# Recognizing a streptococcal LytTr protein with a minibinder

A phenylalanine, flanked by methionine and proline, stood out from one helix of the target, a LytTr DNA-binding domain protein from Streptococcus. A helical, 71-residue minibinder covered this nonpolar patch and reached across to nearby strands. All structures and binding effects described here were computed rather than measured, and they may be mistaken.

Target sequence: MKIYLLEDNPIQMGRLENAIAQELKTFGKNLSCVHSFDKPDQLLSAITSNISDQVFFLDIEIKGEKLKGLDIAKIIRGKNPYATIIFVATHSEYMPLVFDYQVSALDYIDKSLSEIEFRKKITRALAITMKPLGIENDEIFDFQTQHTAIRIPLNQVIYIETSPQKHYVILHGTNNQMTFRANLKDLEKASPSLVSCHRSYLINPYNIIRINKLKREVEMTNGSICPFSRTKAKMLMDTFNRRKLD

Starting binder: MSMSELIRRAGLYEFNPNARRALERVQEAERRGASRDEILHLAFRYGNAIQYVQPEAIKRFQKVFLEFLKQ

A model of the two together, with the target as the first chain:
Amino acid sequence: MKIYLLEDNPIQMGRLENAIAQELKTFGKNLSCVHSFDKPDQLLSAITSNISDQVFFLDIEIKGEKLKGLDIAKIIRGKNPYATIIFVATHSEYMPLVFDYQVSALDYIDKSLSEIEFRKKITRALAITMKPLGIENDEIFDFQTQHTAIRIPLNQVIYIETSPQKHYVILHGTNNQMTFRANLKDLEKASPSLVSCHRSYLINPYNIIRINKLKREVEMTNGSICPFSRTKAKMLMDTFNRRKLD
Amino acid sequence: MSMSELIRRAGLYEFNPNARRALERVQEAERRGASRDEILHLAFRYGNAIQYVQPEAIKRFQKVFLEFLKQ
């Protein structure tokens, strides 16, 4: 795991580094995994394109360029679909613009927060990246086609849903999202551990927190809600109960 | 005007269970008098829940967000 910081203000960088360092100690880690940059080109040169757990804390305005951090996030996402991206900025008006860049950011943290609230948000972001809540196994989700190559630990897959874009799906990972050309039927065949609970949803039963029978909804470890169809209810409950016993 | 009222006026609804839950959290925060920053963060999560629904939905939400910021 590597943590990358992009902030051109030394005071704000120190604040961010201190918050992260304190939280890393609770996980038995130190600042050796933290790489701080005040220039975008230095950050981009330091990024490996391999499949690794990378966490990015990005300011949006860099050296007077108002949306520079969003451009950087788009480049990062293009190189690493598994990256966790968190914005740390002072301009609330930039929050809605994040969606134009489709970078699947985990959060947007306001630099104007009190030290206590700022630290709470950093703590939450790191806890999400370091502790998957599912049952550990070493199974790999491996989906290879002419158009797509995805290979990640199955425990990082929360659920997969159909995209509004025809012939595409959205994979919701522990810390990221990936959109790719597939259909749920082929994915279910490729990964038998995933469960079709709804015509538009394929879930990882090891990442279920609870099932609401009245609403026909499943709460996942990342706080997401997935519907299940009436015809899938018995199968889903049997799968969930079997998992708990084992 | 509250964030949830602006969302409703924009014709943005509960597109999926995640959007419904995110909107409920905005409404709960409004009822207890949460800070403007908390409302904005909960609204950001609503944007995440709808960003893949359709392009017009997220564009309307961006306008709602900016309108709220001007108040």

Binder helices 3 and 4 met around that phenylalanine, target F99, while helix 2 lay against target Y159 and I225. Below, residues numbered up to 71 belong to the binder and higher numbers to the target. Each design mutated the running best, initially the starting binder, and was compared with it.

## Design 1: R21K+L66Q

Binder R21 rested against target I225, and L66 against P96. Substituting lysine and glutamine left predicted binding about the same, and neither was kept. The complex could not be modelled reliably, so the new contacts remained unknown.

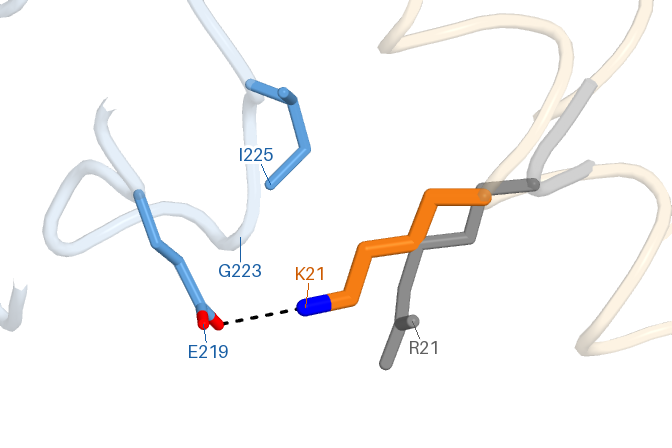
R21K near target E219, G223 and I225, with the old side chain gray, the new one orange and target residues blue. These views use one predicted model apiece and draw its polar contacts as dashes; the text counts only contacts that most of the models share.

## Design 2: Y52T+Q62E

Y52 hydrogen-bonded to target S104 and touched I170, while Q62 bonded to D100 and the P96 backbone. The predicted effect of mutating both was negative, and the pair was dropped. No dependable structure emerged, but glutamate may have been repelled by D100, or threonine may have been too short to reach its partners.

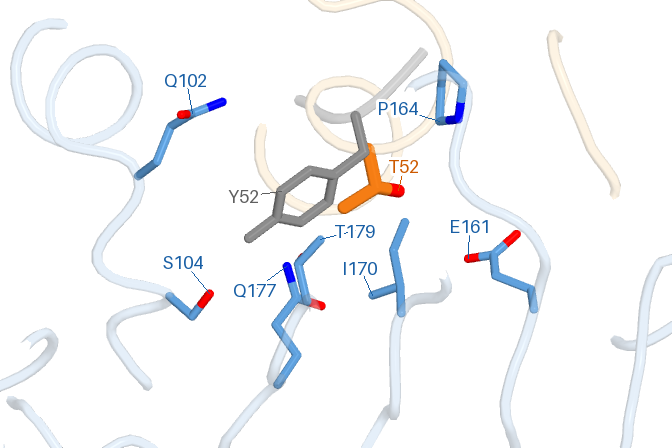
Y52T among target S104, I170, Q177 and T179.

## Design 3: Y52Q+F65L

Here Y52, between target S104 and I170, became glutamine, and F65, lying on M95 and P96, became leucine. The pair gave a predicted gain and became the running best. Q52 kept the S104 bond, L65 added contact with F99, and binder N48 and Q51 gained hydrogen bonds to the backbones of A105 and F99. Smaller side chains may have let helix 3 settle closer, though neither mutation could be credited alone.

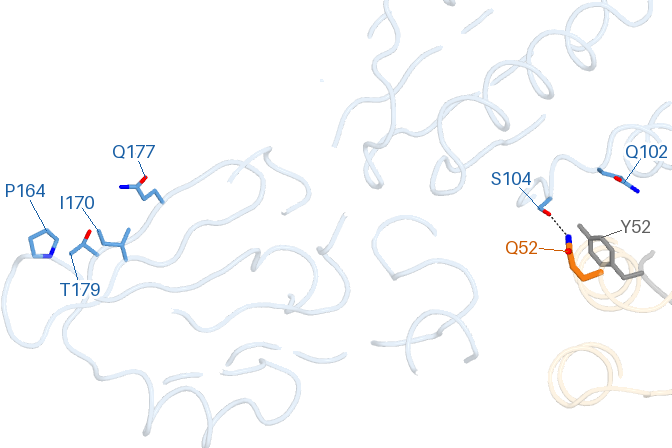
Y52Q beside target S104, I170 and T179.

## Design 4: R45I+L69I

R45 only grazed target L106, whereas L69 sat against S92 and P96. Predicted binding was stronger with isoleucine at both positions, and both were carried forward. The new residues touched the same partners, so contacts did not explain the gain. Removing a positive charge, which had lain near target R124 in the starting complex, possibly contributed.

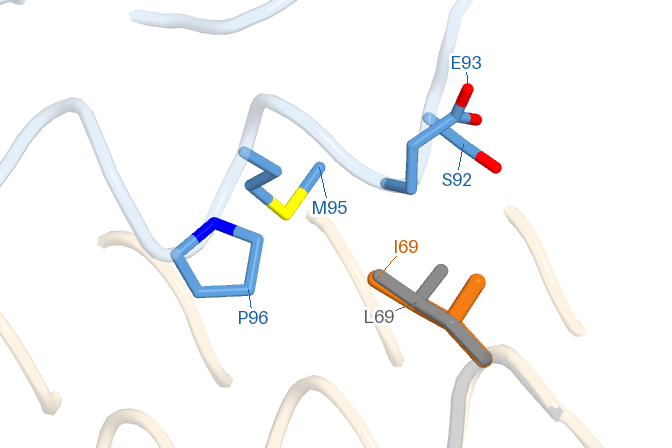
L69I near target S92 and P96, with the old binder superimposed on the new pose.

## Design 5: L65M+I69F

On helix 4, L65 covered target M95, P96 and F99, and I69 met S92 and P96. Methionine and phenylalanine brought a large predicted loss and were set aside. The binder could not be placed with confidence. A ring at 69 may have crowded the target helix, but that mutation was not tested alone.

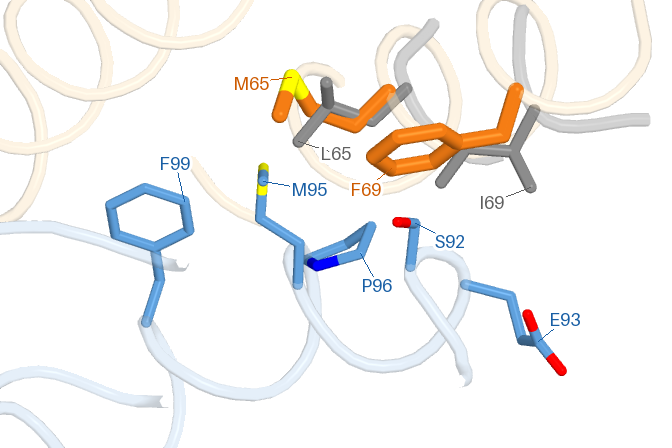
L65M+I69F facing target S92, M95, P96 and F99.

## Design 6: H41M+I58M

H41 hydrogen-bonded to target D107 and leaned on R124, while I58 touched F99. Two methionines here were predicted to diminish binding and were not retained. M58 still met F99, but M41 kept only R124. The binder also shifted, breaking hydrogen bonds from its N16 and N18, so the cost plausibly lay in lost polar contacts.

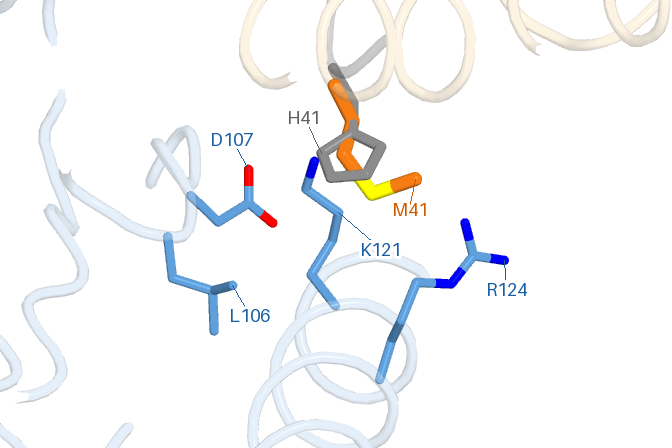
H41M beside target D107, K121 and R124.

## Design 7: H41A

This mutation removed only the ring of H41, the partner of target D107 and R124. It was expected to hurt binding, so histidine stayed. A41 merely brushed K121, and the bonds from binder N16 to E161 and R25 to G223 disappeared. Histidine probably suited this spot because it could both fill space and donate a hydrogen bond to the carboxylate.

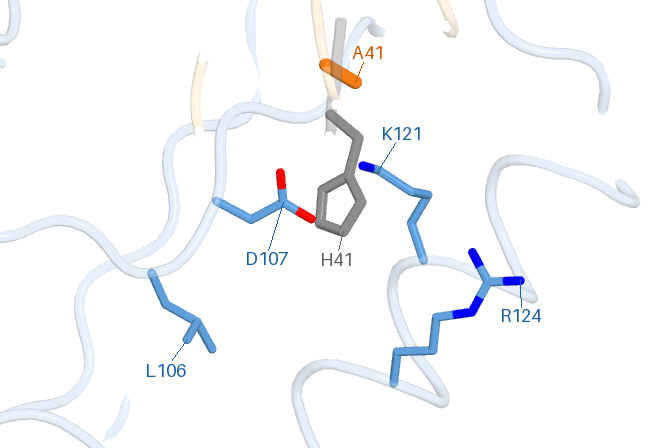
H41A with target L106, D107, K121 and R124.

## Design 8: Q52F

In the running best, Q52 lay against target I170 and hydrogen-bonded to T179. Phenylalanine made no clear difference to predicted binding and was not adopted. Its ring touched I170 and Q177, while contacts around helix 2 rearranged. Added nonpolar contact may have offset the missing hydrogen bond.

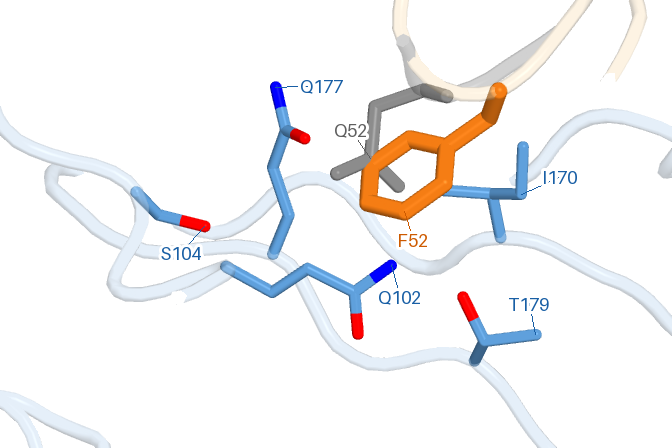
Q52F near target I170, Q177 and T179.

## Design 9: I69L

I69, next to target S92 and P96, reverted to leucine. The predicted effect was neutral, and isoleucine remained. L69 met the same residues, suggesting that the branching pattern mattered little and that R45I had supplied the gain in design 4.

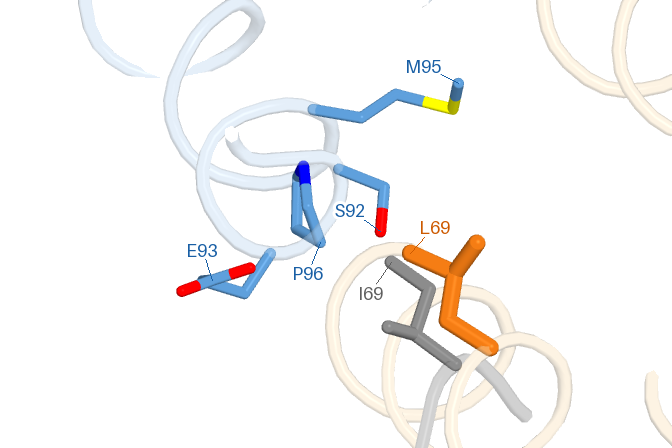
I69L alongside target S92, E93, M95 and P96.

## Design 10: Q51R

Q51 both lay against target F99 and hydrogen-bonded to its backbone. With arginine there, predicted binding was far weaker, and glutamine was kept. R51 still touched F99 but bonded to S104 instead, and binder N16 lost E161. The longer, charged side chain was probably a poor substitute for an amide that matched the backbone's position.

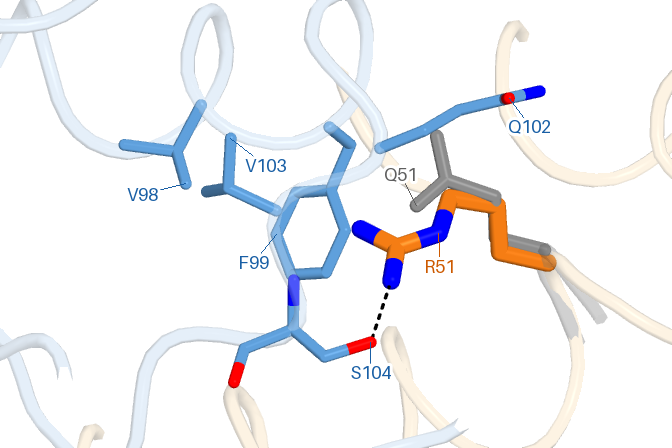
Q51R among target F99, Q102 and S104.

## Design 11: A49F

A49, on helix 3, had no lasting contact with the target. Phenylalanine was predicted to boost binding greatly and entered the running best. F49 reached target H172, and binder D37 gained a salt bridge to K121. The ring likely filled vacant space against the strands, burying surface beyond the reach of a methyl group.

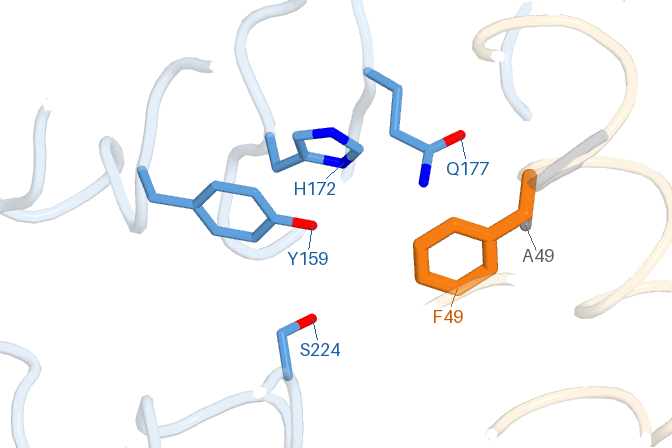
A49F facing target Y159, H172, Q177 and S224.

## Design 12: H41F+N48Y

H41 hydrogen-bonded to target D107, and N48 to the A105 backbone. Replacing them with larger aromatic residues had a strongly negative predicted effect, and both mutations were discarded. No trustworthy pose was obtained. Phenylalanine could not have supplied histidine's hydrogen bond, and tyrosine may have been too bulky so near the target backbone.

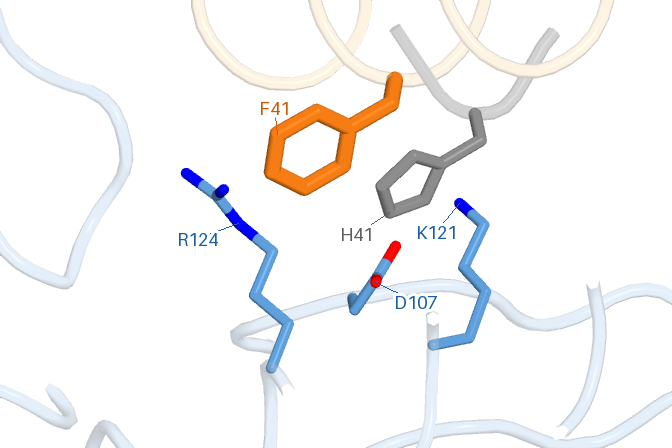
H41F near target D107, K121 and R124.

## Design 13: F49Y+L66M

F49 rested on target H172, while L66 skimmed P96. Tyrosine and methionine produced a predicted loss, leaving the running best unchanged. Yet Y49 kept H172 and added a bond to S224, and M66 pressed against P96, so the contacts offered no explanation. Stripping water from the hydroxyl or immobilizing methionine may have carried a cost.

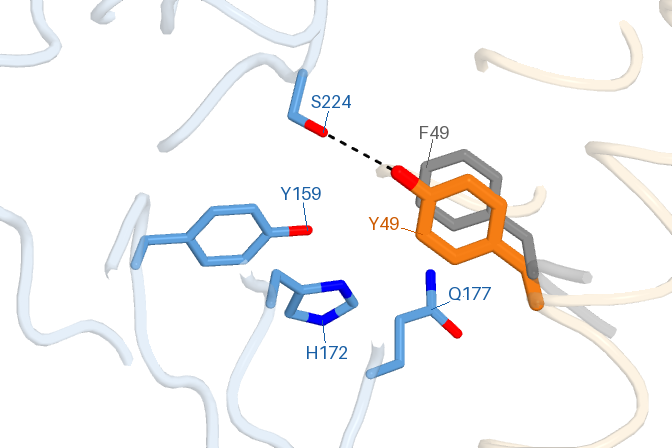
F49Y with target Y159, H172 and S224.

## Design 14: F44L+L65M

F44 spanned target M95, V98, F99, A105, D107 and Y108, and L65 covered M95, P96 and F99. Leucine and methionine together were expected to help binding, and the pair was carried forward. L44 retained only M95, F99 and D107, M65 kept its predecessor's partners, and binder H41, N48 and Q52 gained contacts. A smaller residue at 44 may have seated helix 3 more snugly, with flexible methionine adapting beside it. L65M had also appeared in design 5, so its companion mutation evidently mattered.

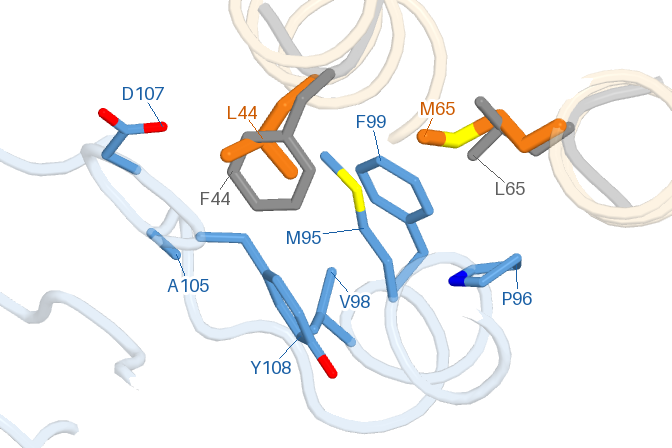
F44L+L65M around target M95, P96, F99 and D107.

## Design 15: P17T

P17, at the start of helix 2, made only glancing contact with target Y201. Threonine was predicted to diminish binding sharply, so proline stayed. T17 found no stable partner, and the binder moved, losing the links from its N16, N18 and R21 to E161, Y159 and E217. Proline's rigidity probably held those neighbours in position.

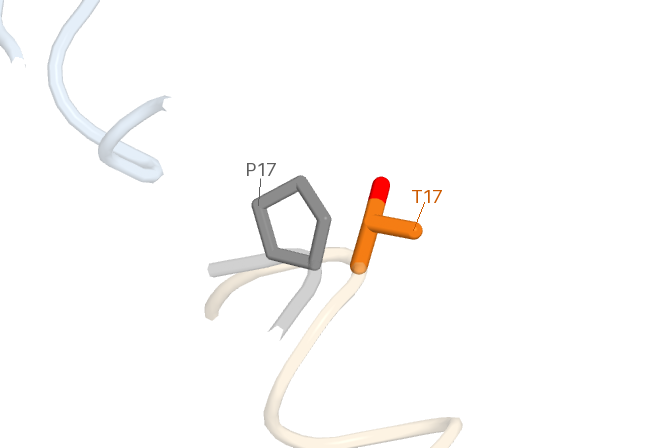
P17T with the old binder superimposed on the new pose and no target residue near enough to show.

## Design 16: Q51M+Q52L

Q51 bonded to the target's F99 backbone and touched Q102, while Q52 bonded to T179 and touched I170 and Q177. Making both nonpolar resulted in a predicted loss, and the glutamines were retained. M51 and L52 preserved the packing but formed no hydrogen bonds. Since position 52 had tolerated phenylalanine, the missing bond at 51 was the likelier cause, although it was not isolated.

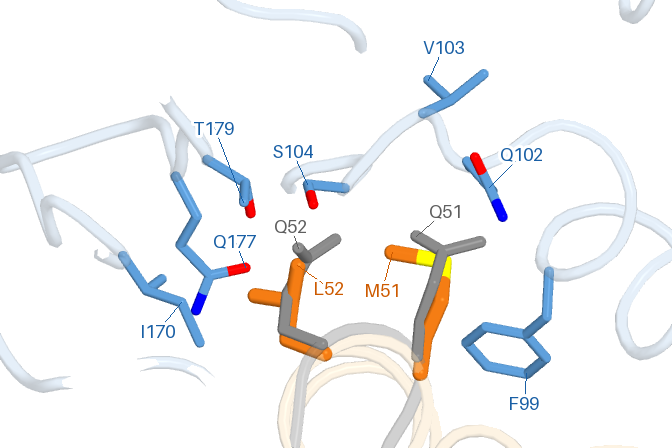
Q51M+Q52L among target F99, Q102, I170 and T179.

## What the target wants from a binder

Design 14 was the best overall, with predicted binding far stronger than at the start. Its net mutations were F44L+R45I+A49F+Y52Q+F65M+L69I.

Final binder: MSMSELIRRAGLYEFNPNARRALERVQEAERRGASRDEILHLALIYGNFIQQVQPEAIKRFQKVMLEFIKQ

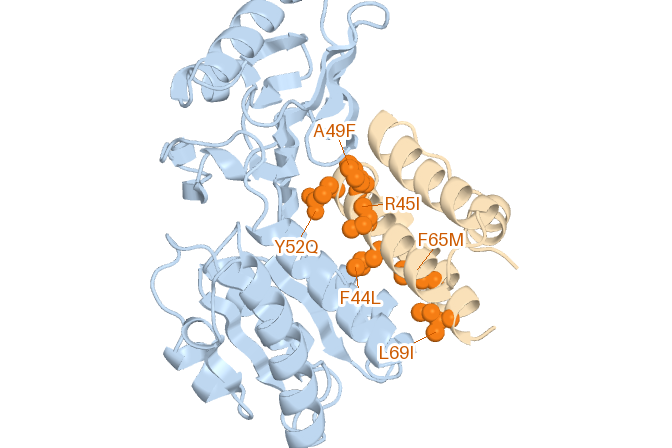
The final complex, with the target pale blue, the binder pale orange and side chains that differ from the start as orange spheres.

The predictions favored a nonpolar cover over target M95, P96 and F99, with aliphatic side chains at binder positions 44 and 65 beside I58 and F61. They also favored phenylalanine at 49 against H172, leucine or isoleucine at 69, and probably isoleucine over arginine at 45.

Around this core, the preferred design placed polar groups precisely: H41 at D107, N48 and Q51 at the target backbone, and Q62 at D100. Proline at 17 appeared to support the contacts around helix 2, while position 52 accepted glutamine or phenylalanine.

The predictions argued directly against threonine at 17, alanine at 41 and arginine at 51. Evidence from paired mutations, which was less decisive, also discouraged large rings at 41, 48 and 69, tyrosine at 49, methionine at 51 and an acid at 62.